Designing a nanobody against a bacterial XRE family transcriptional regulator

An aspartate stands out on one helix of this bacterial XRE family transcriptional regulator, placing a negative charge beside a hydrophobic patch of valine, isoleucine and proline. Nearby, a glycine-containing loop leaves its backbone open to hydrogen bonding.

Target sequence: MNTRLSVIVGCNIKRHRKKLCLSQEKLAERAGLHRTYIGGVERGERNITLDSLQVIAIALNIAPTKLIMETNNV

Starting nanobody: QVQLVESGGGLVQAGGSLRLSCAASGSSYIPVLAGWYRQAPGKQRELVATISSSGRINYADSVKGRFTISRDNAKNTVYLQMNSLKPEDTAVYYCRHLYWISGRGYEYWGQGTQVTVSS

A model of the two together, with the target as the first chain:
């Protein structure tokens, strides 16, 4: 896999958010972050901080490792 | 069991100031996120201000420049200084803490404190 980690994390956040039927705005509210931050992170346009990763994982009710793990692209 | 107790709410004239406090008891841990949310009658609850364990602060656009969040870790207390208050700031203000303990997330809310801004 030659996908940048920021893109992997963004895709994972988006996938888990959609499983919970949450808008980006609702996820941002749950994570205590600005609504535009979630959008940038999901698109891979921002390097997420570890603090932000942790609060997003809590908001999605998953372990942070689930956000870092590569998806199978085959 | 963590308990959050808000104080400092009340009635104030437009242009005035209030300082909200949220004291946490029942935990020796520093929350990974602490903050203030508000709910006005007939509206959804909205984020007002948050502060992370590393000191990262986030404000709602509607309060930037008027509200200031701070934390005193020795007292397990988070503050919200609200200046230049407007009638549209009228709401119940809730304190919220998130903890990460032994690989699990925990969420706690206070009971809420009423802030009323009269014109």
């Amino acid at each position: 896999m030659n996908t940048r980690l920021s893109v992997i994390v963004g895709c994972n956040i988006k996938r888990h958010r959609k499983k919970l039927c949450l808008s980006q705005e609702k996820l941002a509210e749950r994570a205590g972050l600005h609504r535009t931050y979630i959008g940038g992170v999901e698109r891979g346009e921002r390097n997420i901080t570890l603090d932000s990763l942790q609060v997003i994982a809590i908001a999605l009710n998953i372990a942070p490792t689930k956000l870092i793990m590569e998806t199978n692209n085959v | 069991q963590v308990q959050l107790v808000e104080s400092g709410g009340g009635l104030v004239q437009a242009g005035g100031s209030l300082r909200l406090s949220c004291a946490a008891s029942g935990s020796s841990y520093i929350p990974v996120l602490a903050g203030w949310y508000r709910q006005a009658p007939g509206k959804q609850r909205e984020l007002v201000a948050t502060i992370s364990s590393s000191g990262r602060i986030n404000y709602a656009d509607s309060v930037k420049g008027r509200f200031t969040i701070s934390r005193d870790n020795a007292k397990n207390t988070v503050y919200l200084q609200m200046n230049s208050l407007k009638p549209e700031d009228t709401a119940v203000y809730y304190c919220r803490h998130l903890y990460w303990i032994s690989g699990r997330g925990y969420e706690y809310w206070g009971q809420g404190t009423q802030v009323t801004v009269s014109s």

Binding was never measured, so every structure and outcome here is a computational prediction. Residues are numbered sequentially along each chain, without an antibody numbering scheme.

In the starting model, Ser52 and Ser54 in the binder's CDR2 loop hydrogen bond to that aspartate, Asp51, while Thr50 and Asn58 bond to the backbone of target Gly32. Val32 in CDR1 and Leu98 and Trp100 in CDR3 cover the region around target Gln54 and Ile58. Each variant is made from the best design so far, called the parent sequence.

The first variant changes binder Leu98, which rests against target Ile58, to Tyr. Judged against the parent sequence, this mutation confers greatly diminished predicted binding. The model finds no reliable arrangement for the complex, perhaps because an aromatic ring is too bulky here.

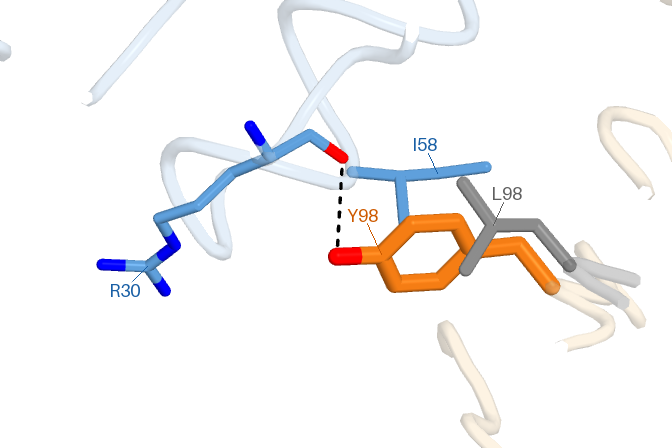
Binder Leu98 to Tyr, with the old side chain in gray, the new one in orange, and target Arg30 and Ile58 in blue. Each close-up shows one of several predicted models, with close polar atoms joined by dashes; the text goes by what most predictions agree on, which may be fewer bonds.

Next come binder Thr50 to Arg, Ser54 to Arg and Trp100 to Leu. The first two residues bond to target Gly32 and Asp51, and the tryptophan spans target Gln54, Ile58 and Pro64. The variant's predicted engagement with the target fades sharply. No dependable structure emerges, and with three contacts altered together, none can be singled out.

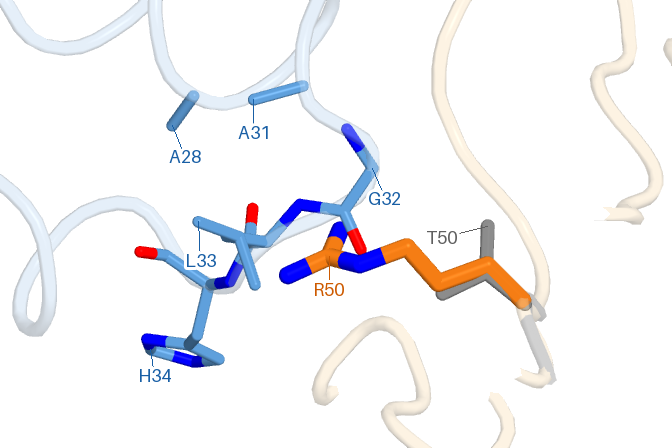
Binder Thr50 to Arg, overlaid on the parent pose, near target Gly32, Leu33 and His34.

Another variant combines binder Val32 to Ile, Ser52 to Thr and Asn58 to Gly. The original residues meet target Gln54, Asp51 and the Gly32 to His34 loop, respectively. The model expects binding to fall steeply and cannot place the binder with confidence. Added bulk or lost loop contacts could be responsible.

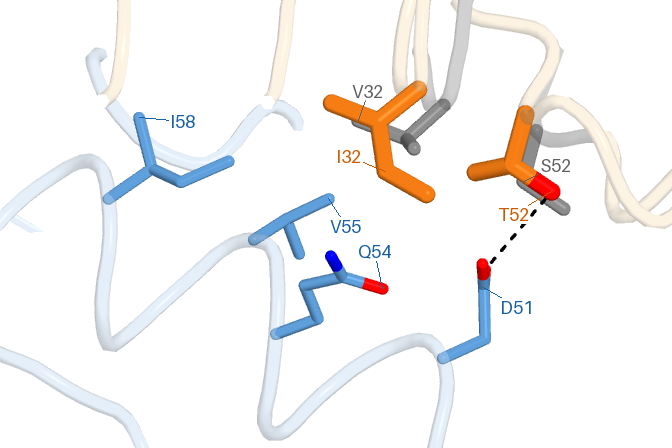
Binder Val32 to Ile and Ser52 to Thr, near target Asp51, Gln54 and Val55.

Binder Ser54 to Tyr, Arg56 to Asn and Arg96 to Tyr are tried together. Ser54 bonds to target Asp51, Arg56 grazes target Ser52, and Arg96 lies against target Arg30 and bonds to its backbone. The set confers diminished predicted binding. Tyr96 preserves the Arg30 contacts and Asn56 bonds to Asp51, but Tyr54 only brushes the target. Packing on target Gln54, Leu33 and Pro64 also decreases, which may outweigh the contacts gained.

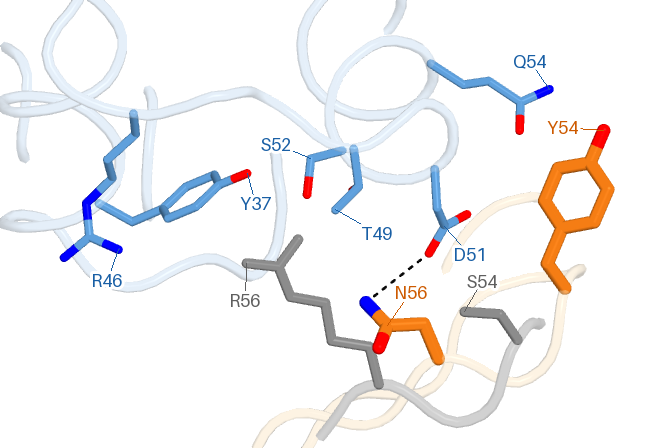
Binder Arg56 to Asn and Ser54 to Tyr, near target Thr49, Asp51, Ser52 and Gln54.

Binder Arg56 to Ser, on its own, shortens the side chain that grazes target Ser52. Predicted engagement remains about steady. The new serine makes no lasting target contact, suggesting that the arginine contributes little overall. The parent sequence is kept.

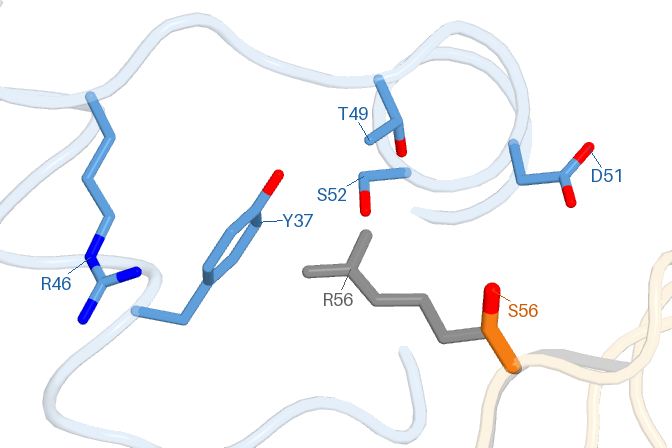
Binder Arg56 to Ser, near target Thr49, Asp51 and Ser52.

The next variant carries binder Arg56 to Lys, Asn58 to Ile and Leu98 to Phe, replacing a faint contact with target Ser52, a hydrogen bond to target Gly32 and packing against target Ile58. The model expects binding to fall a long way and offers no trustworthy complex. This would fit a dislike of rings at position 98, although the other mutations may contribute.

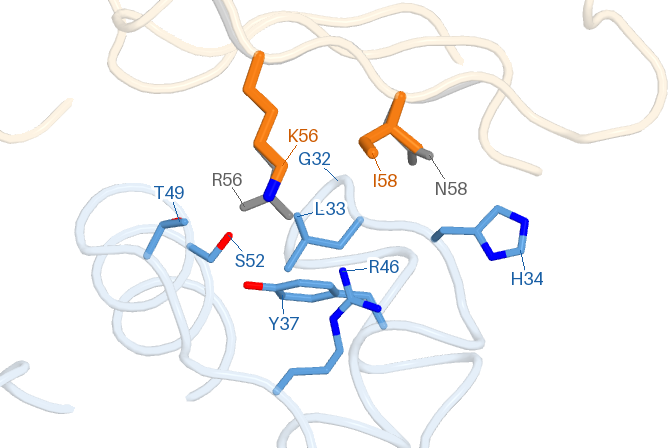
Binder Asn58 to Ile and Arg56 to Lys, overlaid on the parent pose, near target Gly32, His34 and Ser52.

Binder Val32 to Ser and Arg56 to Val alter the residues that lean on target Gln54 and skim target Ser52. Judged against the parent sequence, the pair confers diminished predicted binding. Ser32 still touches Gln54 and adds a hydrogen bond to it, while Val56 hardly reaches target Asp51. These contacts do not explain the decline.

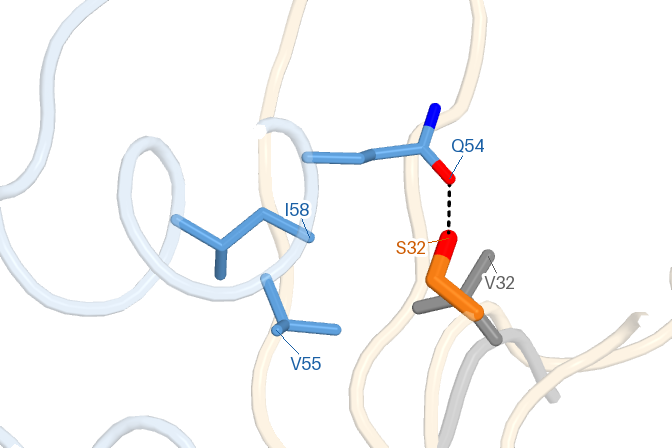
Binder Val32 to Ser, near target Gln54, Val55 and Ile58.

Binder Ser54 to Thr adds a methyl group to a residue that hydrogen bonds to target Asp51. Modelled engagement stays about level. Threonine makes the same bond, so the shared hydroxyl probably makes the two interchangeable. The starting design remains the parent sequence.

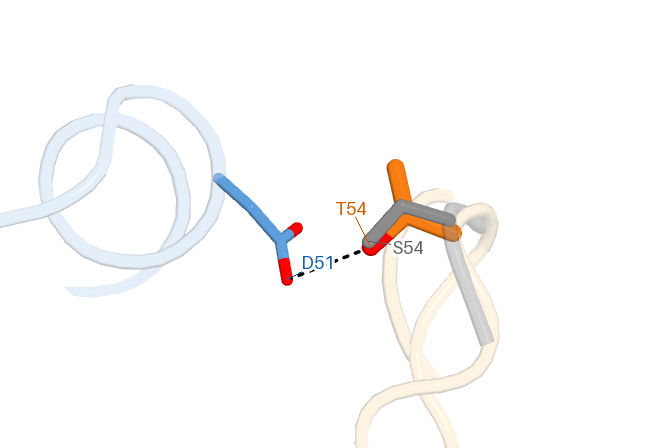
Binder Ser54 to Thr, beside target Asp51.

Binder Leu33 to Asn, Ser54 to Val and Gly105 to Leu follow. Leu33 lightly touches target Ala31, Gly32 and Val55, Ser54 bonds to target Asp51, and Gly105 just reaches target Ile58. The model expects binding to fall heavily, with no convincing placement of the binder. A polar amide facing nonpolar surface, or crowding at either other position, might be the cause.

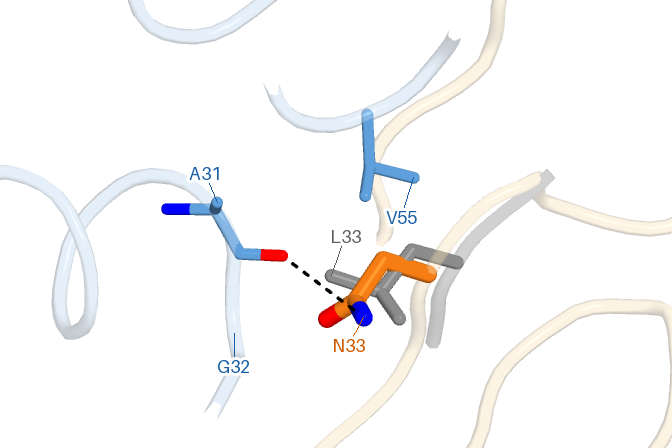
Binder Leu33 to Asn, near target Ala31, Gly32 and Val55.

Within the binder's CDR2, Ser53 to Tyr, Arg56 to Glu and Asn58 to Ser come together. The first two residues graze target Asp51 and Ser52, while Asn58 bonds to target Gly32 and lies against target Leu33 and His34. The combination confers improved predicted binding and becomes the parent sequence. Glu56 packs against target Thr49 and hydrogen bonds to it, despite the like charge of Asp51 nearby. Tyr53 remains peripheral, Ser58 keeps the Leu33 contact, and the backbone of binder Ser54 gains a bond to Asp51. These gains plausibly outweigh looser packing by binder Arg96 and Leu98, but no single mutation can take the credit.

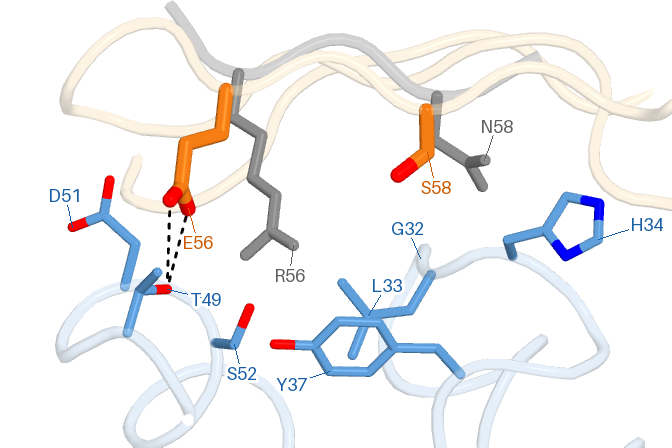
Binder Arg56 to Glu and Asn58 to Ser, near target Leu33, Thr49 and Asp51.

Binder Leu33, which now sits against target Val55, is changed to Ile. Predicted engagement fades. Ile33 touches both target Gly32 and Val55, and nearby packing increases, but the binder's framework loses contacts, including a salt bridge from its Arg45 to target Glu29. Branching closer to the backbone may shift the whole binder, trading local gains for distant losses.

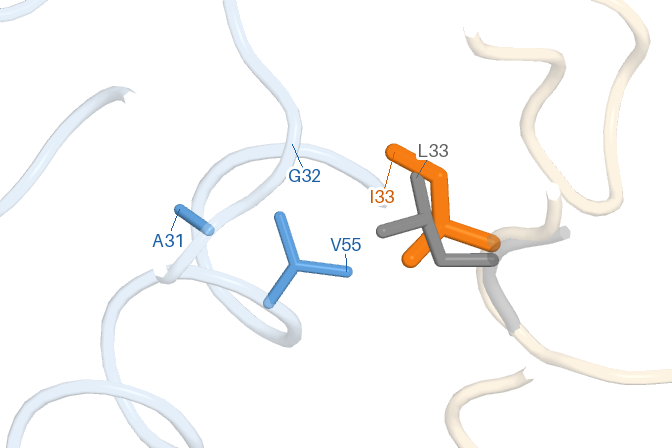
Binder Leu33 to Ile, near target Ala31, Gly32 and Val55.

The next set is binder Val32 to Leu, Tyr53 to Ile and Leu98 to Phe. Val32 rests on target Gln54, Tyr53 skims target Asp51, and Leu98 now only brushes target Arg30 and Ile58. The model expects binding to fall sharply and settles on no clear pose. Crowding at position 32 or 98 is one possibility.

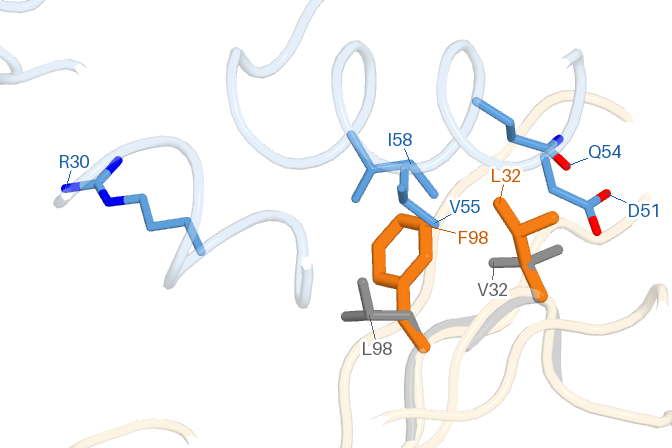
Binder Val32 to Leu and Leu98 to Phe, overlaid on the parent pose, near target Arg30, Gln54 and Ile58.

Binder Tyr53 to His, Ser54 to Asn and Trp100 to Asn change two neighbors of target Asp51 and the ring covering target Gln54, Ile58 and Pro64. Together they confer greatly diminished predicted binding, leaving the structure uncertain. Losing tryptophan's broad nonpolar face is a plausible cause, though it is not tested alone.

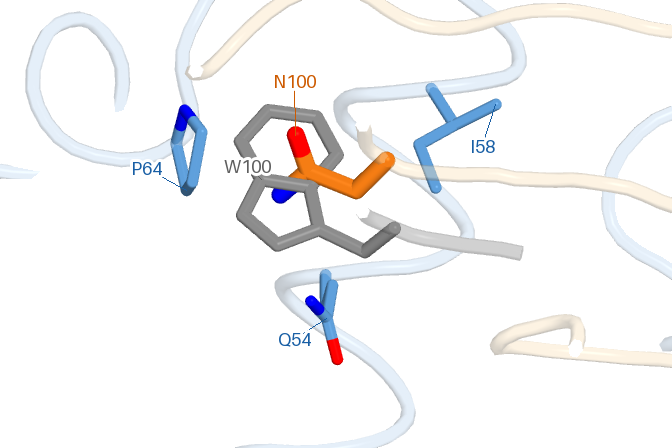
Binder Trp100 to Asn, near target Gln54, Ile58 and Pro64.

Binder Val32 to Leu, Ser52 to Asp and Ser58 to Gly replace residues touching target Gln54, Asp51 and Leu33, respectively. Predicted engagement fades drastically. There is no reliable complex to inspect, but a carboxylate directly facing Asp51 could be repelled, and the other mutations may add to the loss.

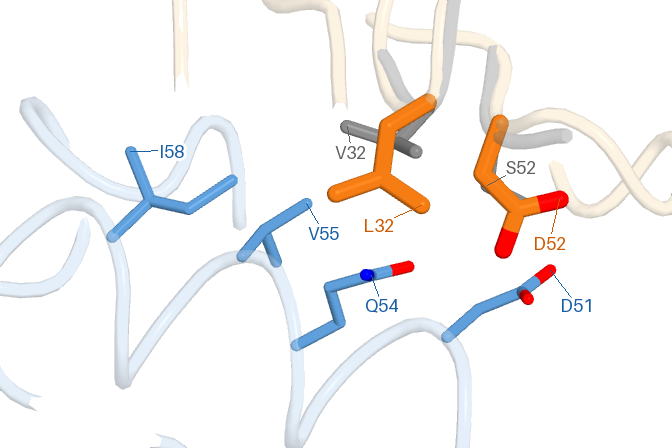
Binder Val32 to Leu and Ser52 to Asp, overlaid on the parent pose, near target Asp51 and Gln54.

Binder Leu98 to Ala trims a side chain in only light contact with target Arg30 and Ile58. The model expects binding to fall steeply and cannot dock the binder confidently. Since Ala and Tyr each fare badly alone, leucine probably fills a space of a particular size or supports the shape of CDR3. A residue with few contacts can still matter greatly.

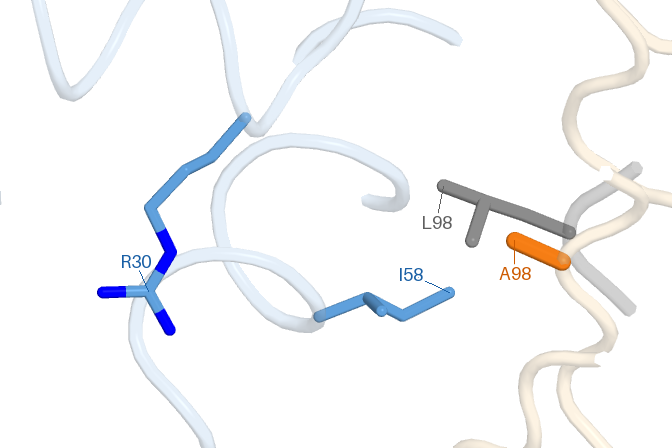
Binder Leu98 to Ala, near target Arg30 and Ile58.

Binder Ser52 to Leu removes a hydroxyl that hydrogen bonds to target Asp51. Judged against the parent sequence, it confers improved predicted binding and is carried forward. Leu52 lies against target Asp51 and Val55, while binder Glu56 gives up packing on target Thr49 and gains a bond to target Ser52. Covering nonpolar surface may be worth more here than a hydrogen bond that water can replace.

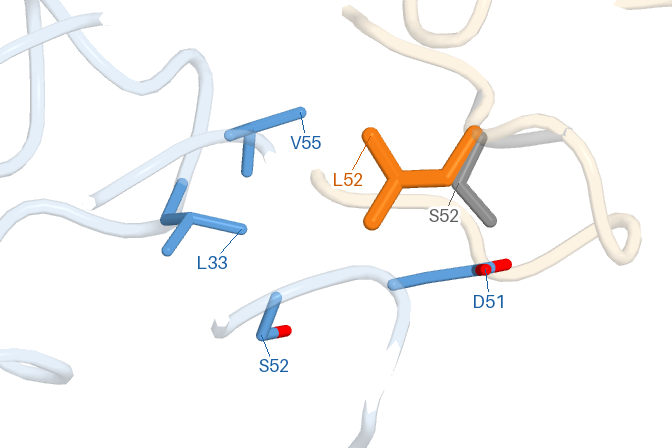
Binder Ser52 to Leu, near target Leu33, Asp51, Ser52 and Val55.

Binder Ile30 to Arg is paired with Ser54 to Gly. Ile30, in CDR1, has no stable target contact, while Ser54 bonds to target Asp51 through both side chain and backbone. Predicted engagement intensifies, and both mutations are kept. The new arginine makes no steady contact either, and Gly54 retains only the backbone bond. The contacts do not account for the gain, and either mutation could be responsible.

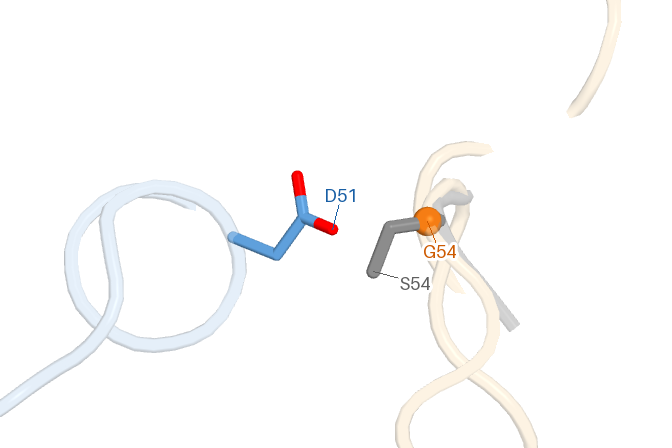
Binder Ser54 to Gly, beside target Asp51.

This last variant is the best overall, with a confidently modelled interface and far better predicted binding than the start. It carries Ile30 to Arg, Ser52 to Leu, Ser53 to Tyr, Ser54 to Gly, Arg56 to Glu and Asn58 to Ser.

Final nanobody: QVQLVESGGGLVQAGGSLRLSCAASGSSYRPVLAGWYRQAPGKQRELVATILYGGEISYADSVKGRFTISRDNAKNTVYLQMNSLKPEDTAVYYCRHLYWISGRGYEYWGQGTQVTVSS

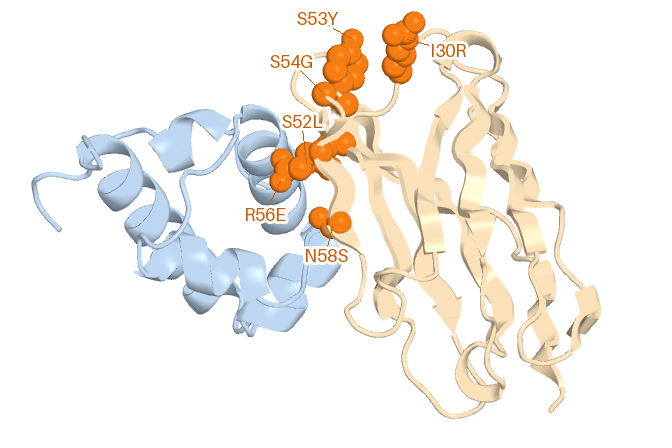
The whole final complex, with the target in pale blue, the binder in pale orange, and side chains that differ from the start as orange spheres.

The predictions favor a binder that covers the target's helical patch with closely fitted nonpolar side chains: Val32 on target Gln54, Leu33 and Leu52 on target Val55, and Trp100 across target Gln54, Ile58 and Pro64, with leucine kept at position 98. Around target Asp51, they favor a small residue at binder position 54 that offers a backbone hydrogen bond, alongside a Glu56 that bonds to target Thr49 and Ser52, although both preferences come from combined mutations.

Elsewhere, the favored design keeps binder Tyr37, Arg96 and Thr50 bonded to the backbone of target Glu29, Arg30 and Gly32, respectively. Binder Ser58 rests on target Leu33, and binder Asp61 pairs with target His34 and Arg35. The clearest things to avoid in the binder are Tyr or Ala at position 98 and Ile at position 33. More tentatively, because these changes were never isolated, the predictions disfavor replacing Val32 or Trp100, putting Asp at position 52, or putting Gly at position 58.